Working through a minibinder for an EIIA component, one mutant at a time

The target is the ascorbate-specific PTS system EIIA component from Mycoplasmatota, possibly just one domain of it.

Target sequence: MNKINLLDILKKYQSINVNLVAKDWKEAVFLSIKPLIDNNLVEPRYYDAVIKNTIEYGPYYIISENLAMPHAQSDAGVKENSFSLITLKSPVYFEGDERPVRVLIALAATSAEIHTSEALPQIVAIFEDNNNLEKIINAKTSDEIIEIISKIDFQKYLI

Starting minibinder, 68 residues: DFVSFVAQYENEDVKNVAKLADKFKLDSKTLLSLFDSVYVASLSEDEEENKKLEEIYEEIRREFLENQ

Predicted complex (target, then binder):
Amino acid sequence: MNKINLLDILKKYQSINVNLVAKDWKEAVFLSIKPLIDNNLVEPRYYDAVIKNTIEYGPYYIISENLAMPHAQSDAGVKENSFSLITLKSPVYFEGDERPVRVLIALAATSAEIHTSEALPQIVAIFEDNNNLEKIINAKTSDEIIEIISKIDFQKYLI
Amino acid sequence: DFVSFVAQYENEDVKNVAKLADKFKLDSKTLLSLFDSVYVASLSEDEEENKKLEEIYEEIRREFLENQ
């Protein structure tokens, strides 16, 4: 089985969008998932599933200060393992969580195993060093974000 | 400790989150978020399996909160 690569997927689908404006968390989540829908990597109902799950379970995908990884279960319309990344000009806040969110990495995995064994380690690698998040938040172009992520040694995060 | 408690479960996804937490010094709030993330990622059309998963993740959350 081929392991997924976060940076390669972001580059392949050109799914990095910087300095977006979102009025609230629902719009932020939509903006993060929209590239996946537009590239036919998920069905439109994937967004609906993320919203429904967020209302039911709370914001289960805020994993650090400034970083969220919106996702739903694989049978909610995932067609292909995929990521997008957006940054926001101003933070959004989710109900029931005090943490601001400025970076959203939407995640679609075709199985829970791929989610836990391949996707999560690569996302953890981004937020373990807060310098990476600060640089991503302040990036003015998608190429700057590609450069920041390209310097992360994802091999040391594989499990 | 909490990581050792979680590692007892015979669930590969739970074990993978525990390995990640052990390998990196993730704070407790992040760790709990990762378990919640994996729980939602594991949901399916099989409601009976979903209930079994819910019981596992509720035990993990309860153990975590009791040892805070």

Every structure and binding effect described here comes from computer modelling, and none of it has been measured at the bench.

The first mutant combined N16L + E45D. Asn16, on the binder's second helix, hydrogen-bonded to the target's Thr116 and packed against Thr116 and Ile159. Glu45, in the loop after helix 3, made a backbone hydrogen bond to the target's Asp75, with its own negative charge close to that acid. With N16L + E45D applied, contact with the target was predicted to persist essentially unchanged, so the working design stayed as it was. Leu16 packed on Thr116, Ser117 and Ile159 but lost the hydrogen bond, and Asp45 sat near Asp75 without the backbone bond. Binder Asp13 also lost its hydrogen bond to Thr116. The extra greasy contact from leucine may have offset the lost polar ones.

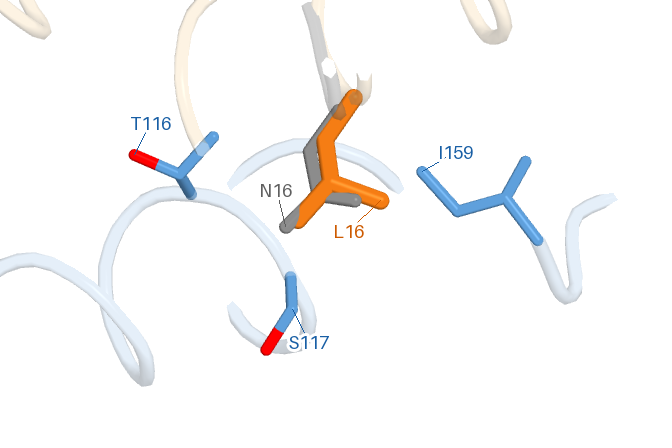
Close-up of N16L with the target's Thr116, Ser117 and Ile159; the old side chain is gray, the new one orange and the target's residues blue. Here and below, any dashes link polar atoms that lie close in one sampled model; the text follows the consensus of the predictions, so the two can differ.

The next mutant carried E45D alone. In the working design, Glu45 still had that backbone hydrogen bond to the target's Asp75 and the awkward closeness of two negative charges. Predicted binding under E45D was preserved, with no real difference either way, and the change was not carried forward. Asp45 kept the like-charge proximity to Asp75 and lost the backbone hydrogen bond. Aspartate is just a shorter acid, so the charge problem remained, and the missing bond seems to have mattered little.

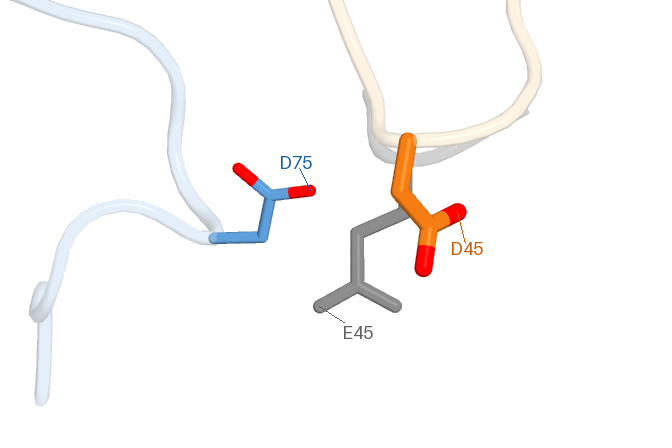
Close-up of E45D beside the target's Asp75.

Then came L20Q + K29E. Leu20, on helix 2, packed against the target's Leu120, Pro121 and Ile159. Lys29, on helix 3, formed a salt bridge with Glu98 and packed on Arg99, despite sharing that arginine's positive charge. Our model suggested that L20Q + K29E hinders recognition of the target, and the working design was kept. Gln20 hydrogen-bonded to the backbone of Thr116 but packed only on Pro121, while Glu29 had no steady contact at all. A polar side chain suits a greasy patch poorly, and a negative one cannot pair with Glu98. Either change could account for the loss, since the two were made together.

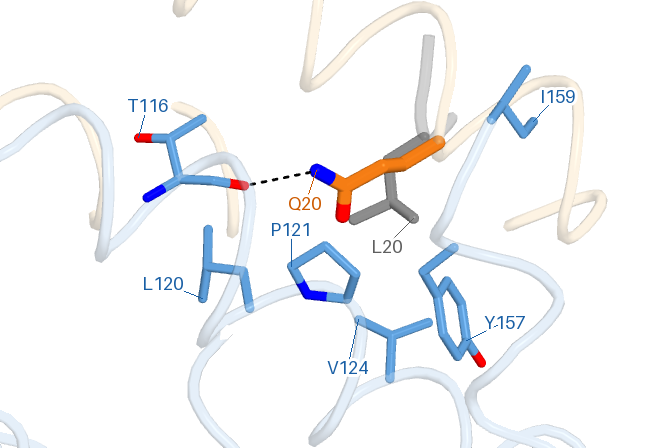
Close-up of L20Q with the target's Thr116, Leu120, Pro121, Val124, Tyr157 and Ile159.

L20G tested position 20 by itself, replacing the leucine that packed on the target's Leu120, Pro121 and Ile159. With L20G applied, contact with the target was predicted to weaken severely, and the working design did not move. Gly20 touched nothing steadily. Nearby, Asn16 lost its packing on Thr116 and Ile159, and Asp13 lost its hydrogen bond to Thr116. Glycine has no side chain to fill the greasy patch, which is the likeliest reason, though glycine also tends to loosen a helix.

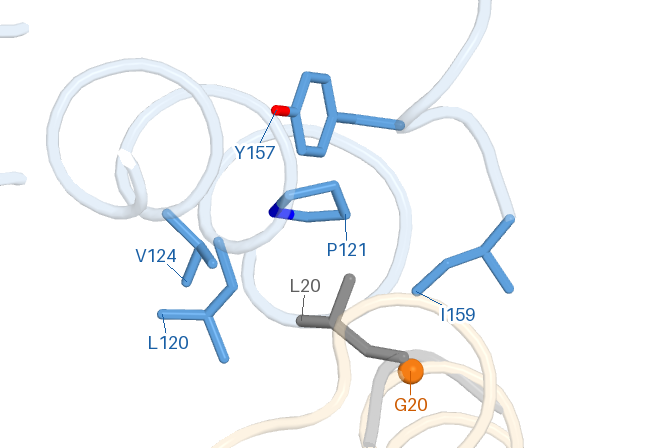
Close-up of L20G with the target's Leu120, Pro121, Val124, Tyr157 and Ile159.

L34F came next. Leu34, on helix 3, packed on the target's Ile63 and Leu120. Predicted binding to the target under L34F was preserved, about level with the working design, which therefore stayed in place. Phe34 kept both contacts and added Val124. The larger ring evidently fitted in the model, and one greasy side chain had simply replaced another, so the extra contact brought no visible gain.

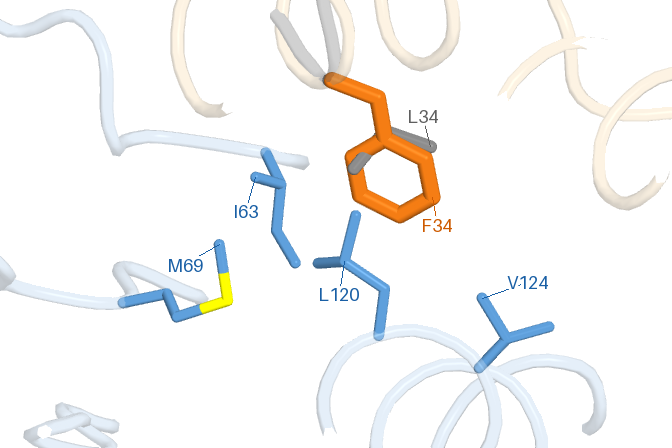
Close-up of L34F with the target's Ile63, Met69, Leu120 and Val124.

A41F enlarged a small residue near the end of helix 3. Ala41 had packed only on the target's His115. Our model suggested that A41F does not affect recognition of the target, and the change was left out of the working design. Phe41 reached Ala109, Ser111 and Ala112 as well as His115. Elsewhere, Ser37 lost its backbone hydrogen bond to His71, Tyr39 its packing on Tyr57, and Leu43 its packing on Gln73. The new contacts of the bulky ring were probably paid for by those losses.

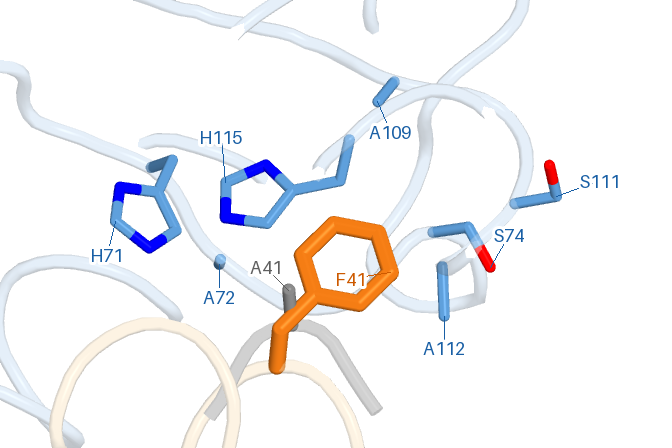
Close-up of A41F with the target's His71, Ala72, Ser74, Ala109, Ser111, Ala112 and His115.

The next mutant paired V38R + S44N. Val38, on helix 3, packed on the target's Thr116, and Ser44, in the loop that follows, made only a marginal contact with Asp75. With V38R + S44N applied, contact with the target was expected to weaken badly, and the working design was unchanged. Yet Arg38 packed on Ala112 and Thr116 and hydrogen-bonded to Thr116, and Asn44 packed on Asp75. What disappeared was every contact Asp13 had made with Ala112 and Thr116. A long, charged arginine may have crowded Asp13 out, but the pair was never separated, so neither change can be singled out.

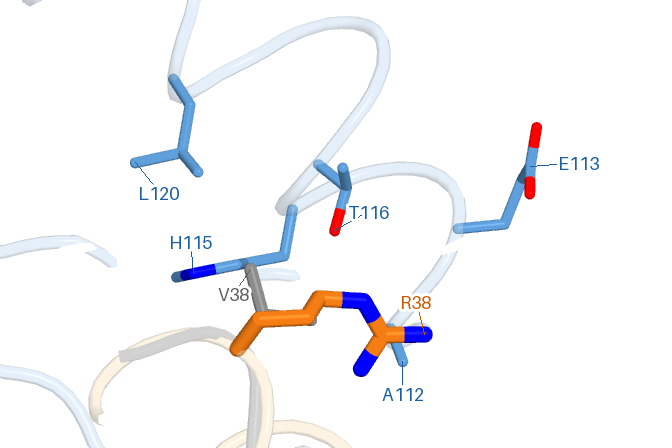
Close-up of V38R with the target's Ala112, Glu113, His115, Thr116 and Leu120.

N16H + L34K followed. Asn16 held its hydrogen bond to the target's Thr116 and its packing on Thr116 and Ile159, and Leu34 packed on Ile63 and Leu120. Predicted binding under N16H + L34K was impaired by a wide margin, so neither change was kept. The model could not place this mutant on the target reliably, which leaves no contacts worth reading for His16 or Lys34. A positive charge set among greasy residues at position 34 is a plausible cause, but the bulkier His16 could have contributed too.

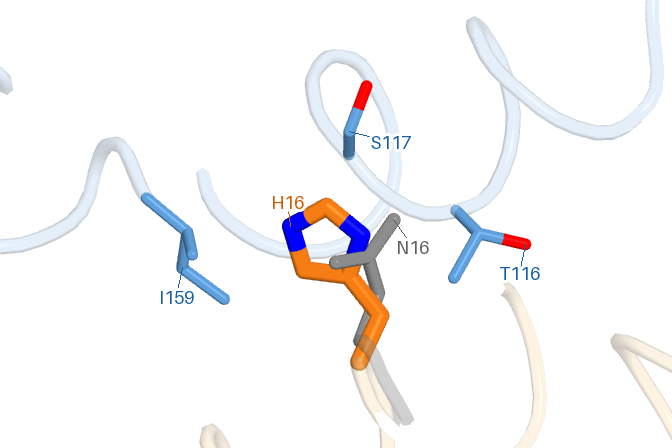
Close-up of N16H with the target's Thr116, Ser117 and Ile159.

A41Y returned to position 41, where Ala41 packed on the target's His115. Our model suggested that A41Y hinders recognition of the target, and the working design stood. On paper, Tyr41 gained a great deal: packing on Ala72, Gln73, Ser74, Ser111, Ala112 and His115, plus hydrogen bonds to the backbone of Ala109 and Ser111. But Leu34 lost Ile63, Ser37 its backbone hydrogen bond to His71, and Val38 its packing on Thr116. Tyrosine's bulk may have cost more at those neighbours than it earned locally.

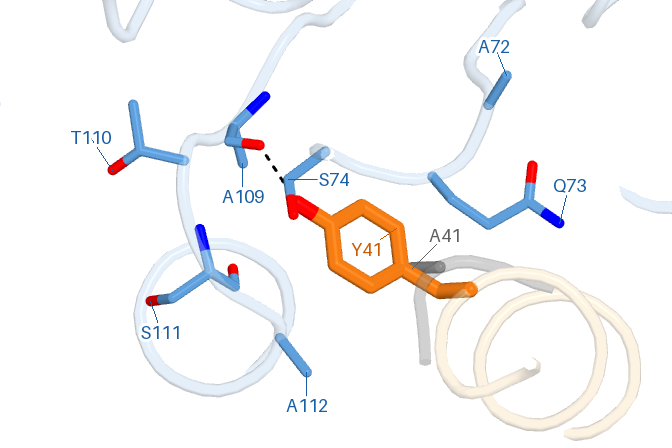
Close-up of A41Y with the target's Ala72, Gln73, Ser74, Ala109, Thr110, Ser111 and Ala112.

D13R reversed a charge on helix 2. Asp13 had packed on the target's Ala112 and Thr116 and hydrogen-bonded to Thr116. With D13R applied, contact with the target was predicted to persist at about the same strength, so the change was not adopted. Arg13 kept the packing and swapped the hydrogen bond for a salt bridge with Glu113. Meanwhile, Asn16 no longer packed on Thr116, and Thr30 lost its hydrogen bond to the backbone of Ile63. The opposite charges pair sensibly, but those losses may have cancelled the benefit.

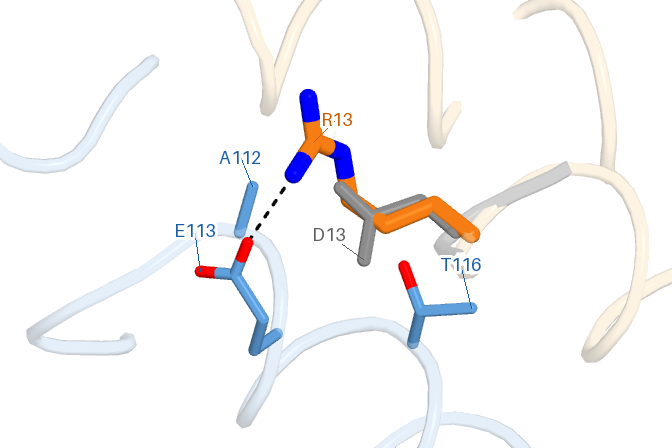
Close-up of D13R with the target's Ala112, Glu113 and Thr116.

N16Q + L20A changed two neighbours on helix 2. Asn16 hydrogen-bonded to the target's Thr116 and packed on Thr116 and Ile159; Leu20 packed on Leu120, Pro121 and Ile159. Predicted binding to the target under N16Q + L20A was impaired, and the working design was kept. Gln16 packed on Thr116 and Ser117 without the hydrogen bond, and Ala20 made no steady contact. Alanine is probably too short to fill leucine's place, in keeping with the glycine result, though Gln16 may share the blame.

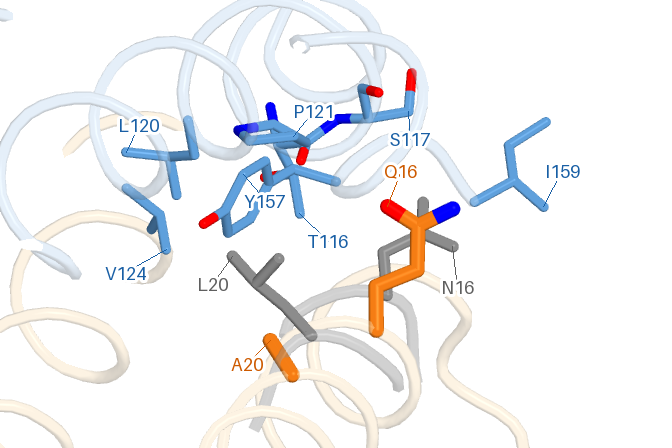
Close-up of N16Q and L20A with the target's Thr116, Ser117, Leu120, Pro121, Val124, Tyr157 and Ile159.

E45R put a positive charge in the loop where Glu45 had its backbone hydrogen bond to the target's Asp75 and its like-charge clash. Our model suggested that E45R does not affect recognition of the target to any useful degree, and the working design stayed put. Arg45 removed the clash but only grazed Asp75, with no salt bridge formed. The opposite charge by itself apparently did not create a firm contact here.

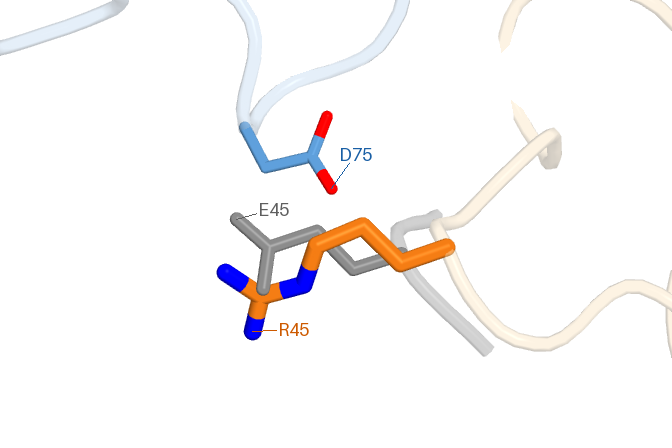
Close-up of E45R beside the target's Asp75.

K29R swapped one positive side chain for another on helix 3. Lys29 had its salt bridge with the target's Glu98 and packed on Arg99, whose like charge was close by. With K29R applied, contact with the target was predicted to strengthen, and Arg29 became part of the working design. It bridged both Asp97 and Glu98 while still packing on Arg99. Arginine's broader charged group can engage two acids at once, which probably outweighed the continuing closeness to Arg99.

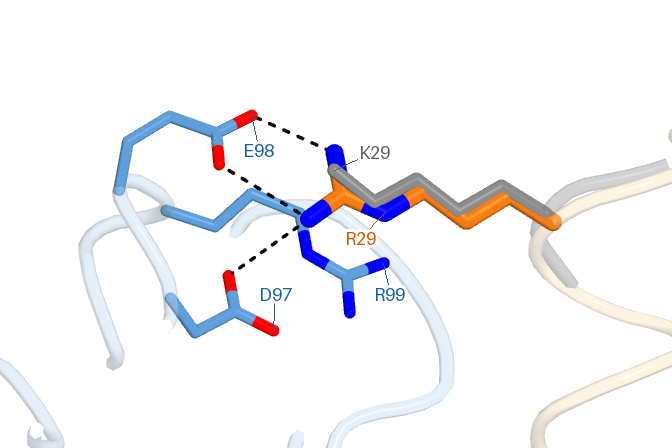
Close-up of K29R with the target's Asp97, Glu98 and Arg99.

The next mutant, now built on Arg29, carried V40F + L43H. Val40, at the end of helix 3, packed on the target's Asn53, Tyr57 and Tyr60, and Leu43, in the loop, packed on Tyr57 and Gln73. Predicted binding under V40F + L43H was impaired, so the working design kept Val40 and Leu43. Phe40 held its three contacts and gained a backbone hydrogen bond with Gln73, but His43 lost Tyr57, as did Tyr39, and Ser37 lost a hydrogen bond to His71. The more polar histidine may suit Tyr57 less well than leucine, though the pair leaves the cause open.

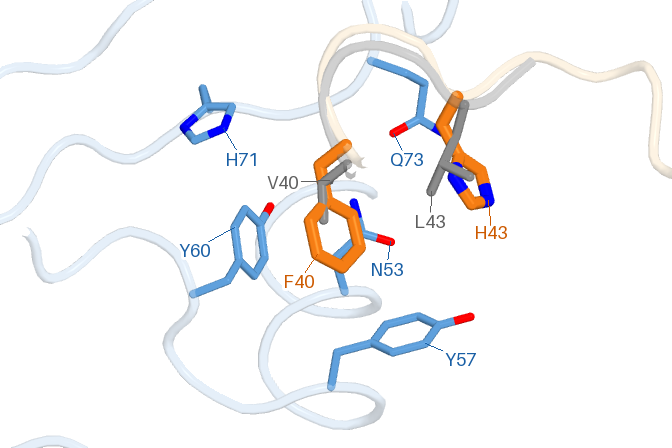
Close-up of V40F and L43H with the target's Asn53, Tyr57, Tyr60, His71 and Gln73.

K15E + S33I followed. Lys15, on helix 2, had no steady contact with the target. Ser33, on helix 3, hydrogen-bonded to the backbone of Ile62 and packed on Ile63. Our model suggested that K15E + S33I enhances recognition of the target, and both changes entered the working design. Glu15 still touched nothing, while Ile33 gave up the hydrogen bond and packed on Tyr61 and Ile62. Greasy packing there is the likelier source of the gain, but K15E was never tested alone, so its share is unknown.

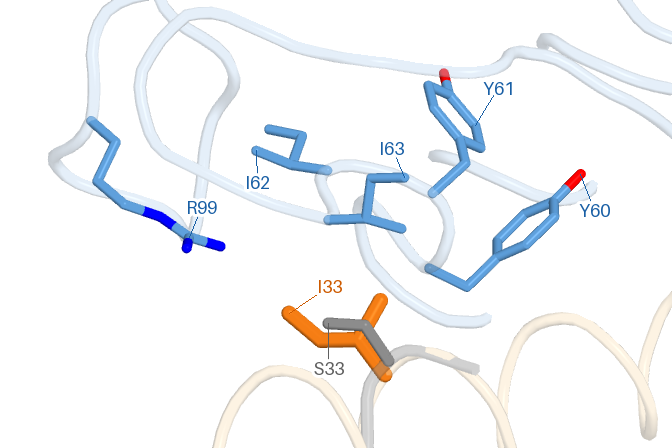
Close-up of S33I with the target's Tyr60, Tyr61, Ile62, Ile63 and Arg99.

D13R + D36R brought Arg13 back in this new setting. Asp13 packed on the target's Ala112 and Thr116 and hydrogen-bonded to Thr116, while Asp36, on helix 3, made only slight contact with Tyr60. With D13R + D36R applied, contact with the target was predicted to weaken drastically, and the working design was retained. Arg13 packed only on Ala112, this time without a salt bridge. Arg36 packed on Tyr60 and hydrogen-bonded to the backbone of Tyr57, but Arg29 lost its salt bridges with Asp97 and Glu98. Losing those charge pairs probably hurt, though which change caused it is unclear.

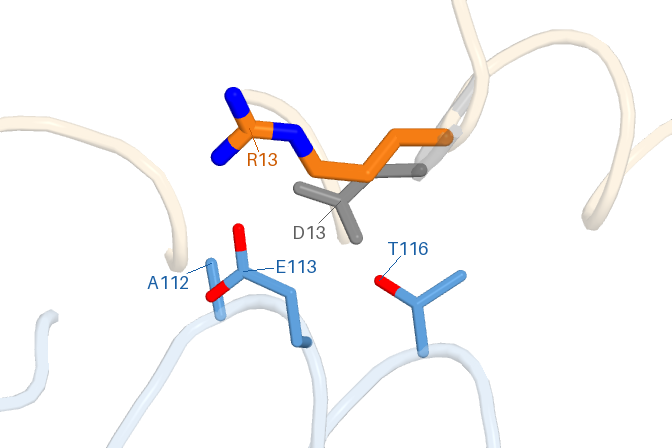
Close-up of D13R with the target's Ala112, Glu113 and Thr116.

D13R + V40I was the other pairing with Arg13. Asp13 had the same contacts as before, and Val40 packed on the target's Asn53, Tyr57 and Tyr60. Predicted binding under D13R + V40I was impaired, again by a large margin, and neither change was taken up. Arg13 regained its salt bridge with Glu113, but Asn16 lost both its hydrogen bond to Thr116 and its packing there, and Ile40 no longer touched Asn53. These losses look too modest to explain so large a drop, and the contacts don't settle which change was responsible.

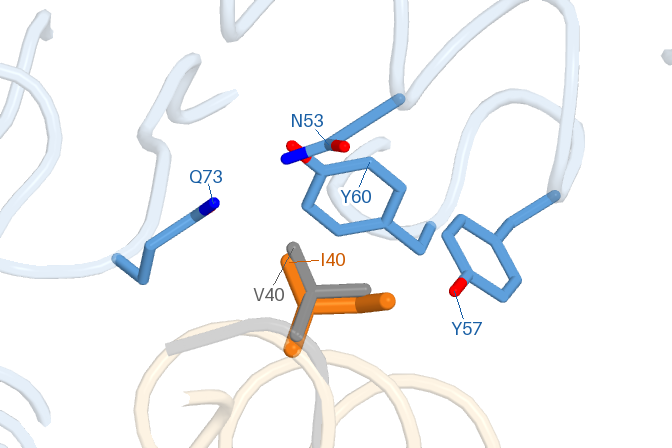
Close-up of V40I with the target's Asn53, Tyr57, Tyr60 and Gln73.

That was the last mutant, so the best design overall is the start plus K29R, K15E and S33I. It was predicted to bind better than the starting design, and the model was confident of its interface.

Final design: DFVSFVAQYENEDVENVAKLADKFKLDSRTLLILFDSVYVASLSEDEEENKKLEEIYEEIRREFLENQ

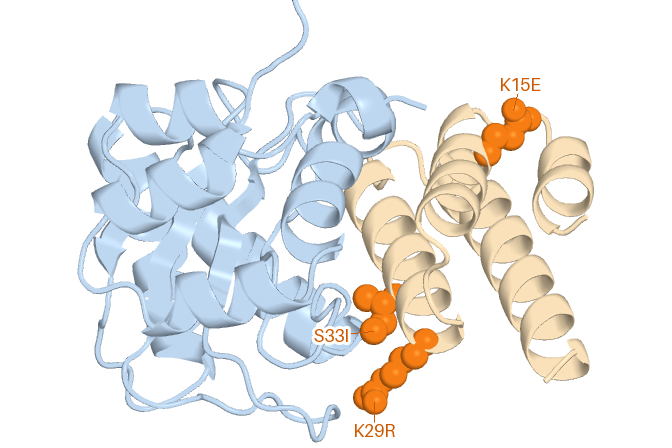
The whole final complex, with the target pale blue, the binder pale orange and the side chains that differ from the start shown as orange spheres.

As for what this target wants from a binder, the predictions favor a greasy core flanked by well-placed charge. Position 20 is the clearest case: keep leucine against the target's Leu120, Pro121 and Ile159, because glycine alone was very costly, and the mutants with glutamine or alanine there also fell. Position 34 accepts leucine or phenylalanine, and lysine is best avoided, with the caveat that it was only tried beside N16H. At position 33, isoleucine against Tyr61 and Ile62 looks favorable, though it arrived together with K15E.

Position 29 wants a positive side chain, preferably arginine, to meet Asp97 and Glu98. Keep other changes from disturbing that pairing. Position 13 is less simple: arginine was tolerated alone in the original design, but both later combinations containing it did much worse, so aspartate is the safer choice. At position 16, asparagine works, and leucine looked tolerable alongside E45D.

Small or medium side chains are the safer choice along the rest of helix 3. Position 41 tolerated phenylalanine but not tyrosine, and valine is the cautious pick at 38 and 40, where the alternatives failed only in combinations. Position 45 matters little, as aspartate and arginine both left the prediction where it was. The broader lesson is that a new side chain's own contacts are not enough: several mutants gained contacts at the changed position and still came out no better, or worse, often with contacts lost nearby.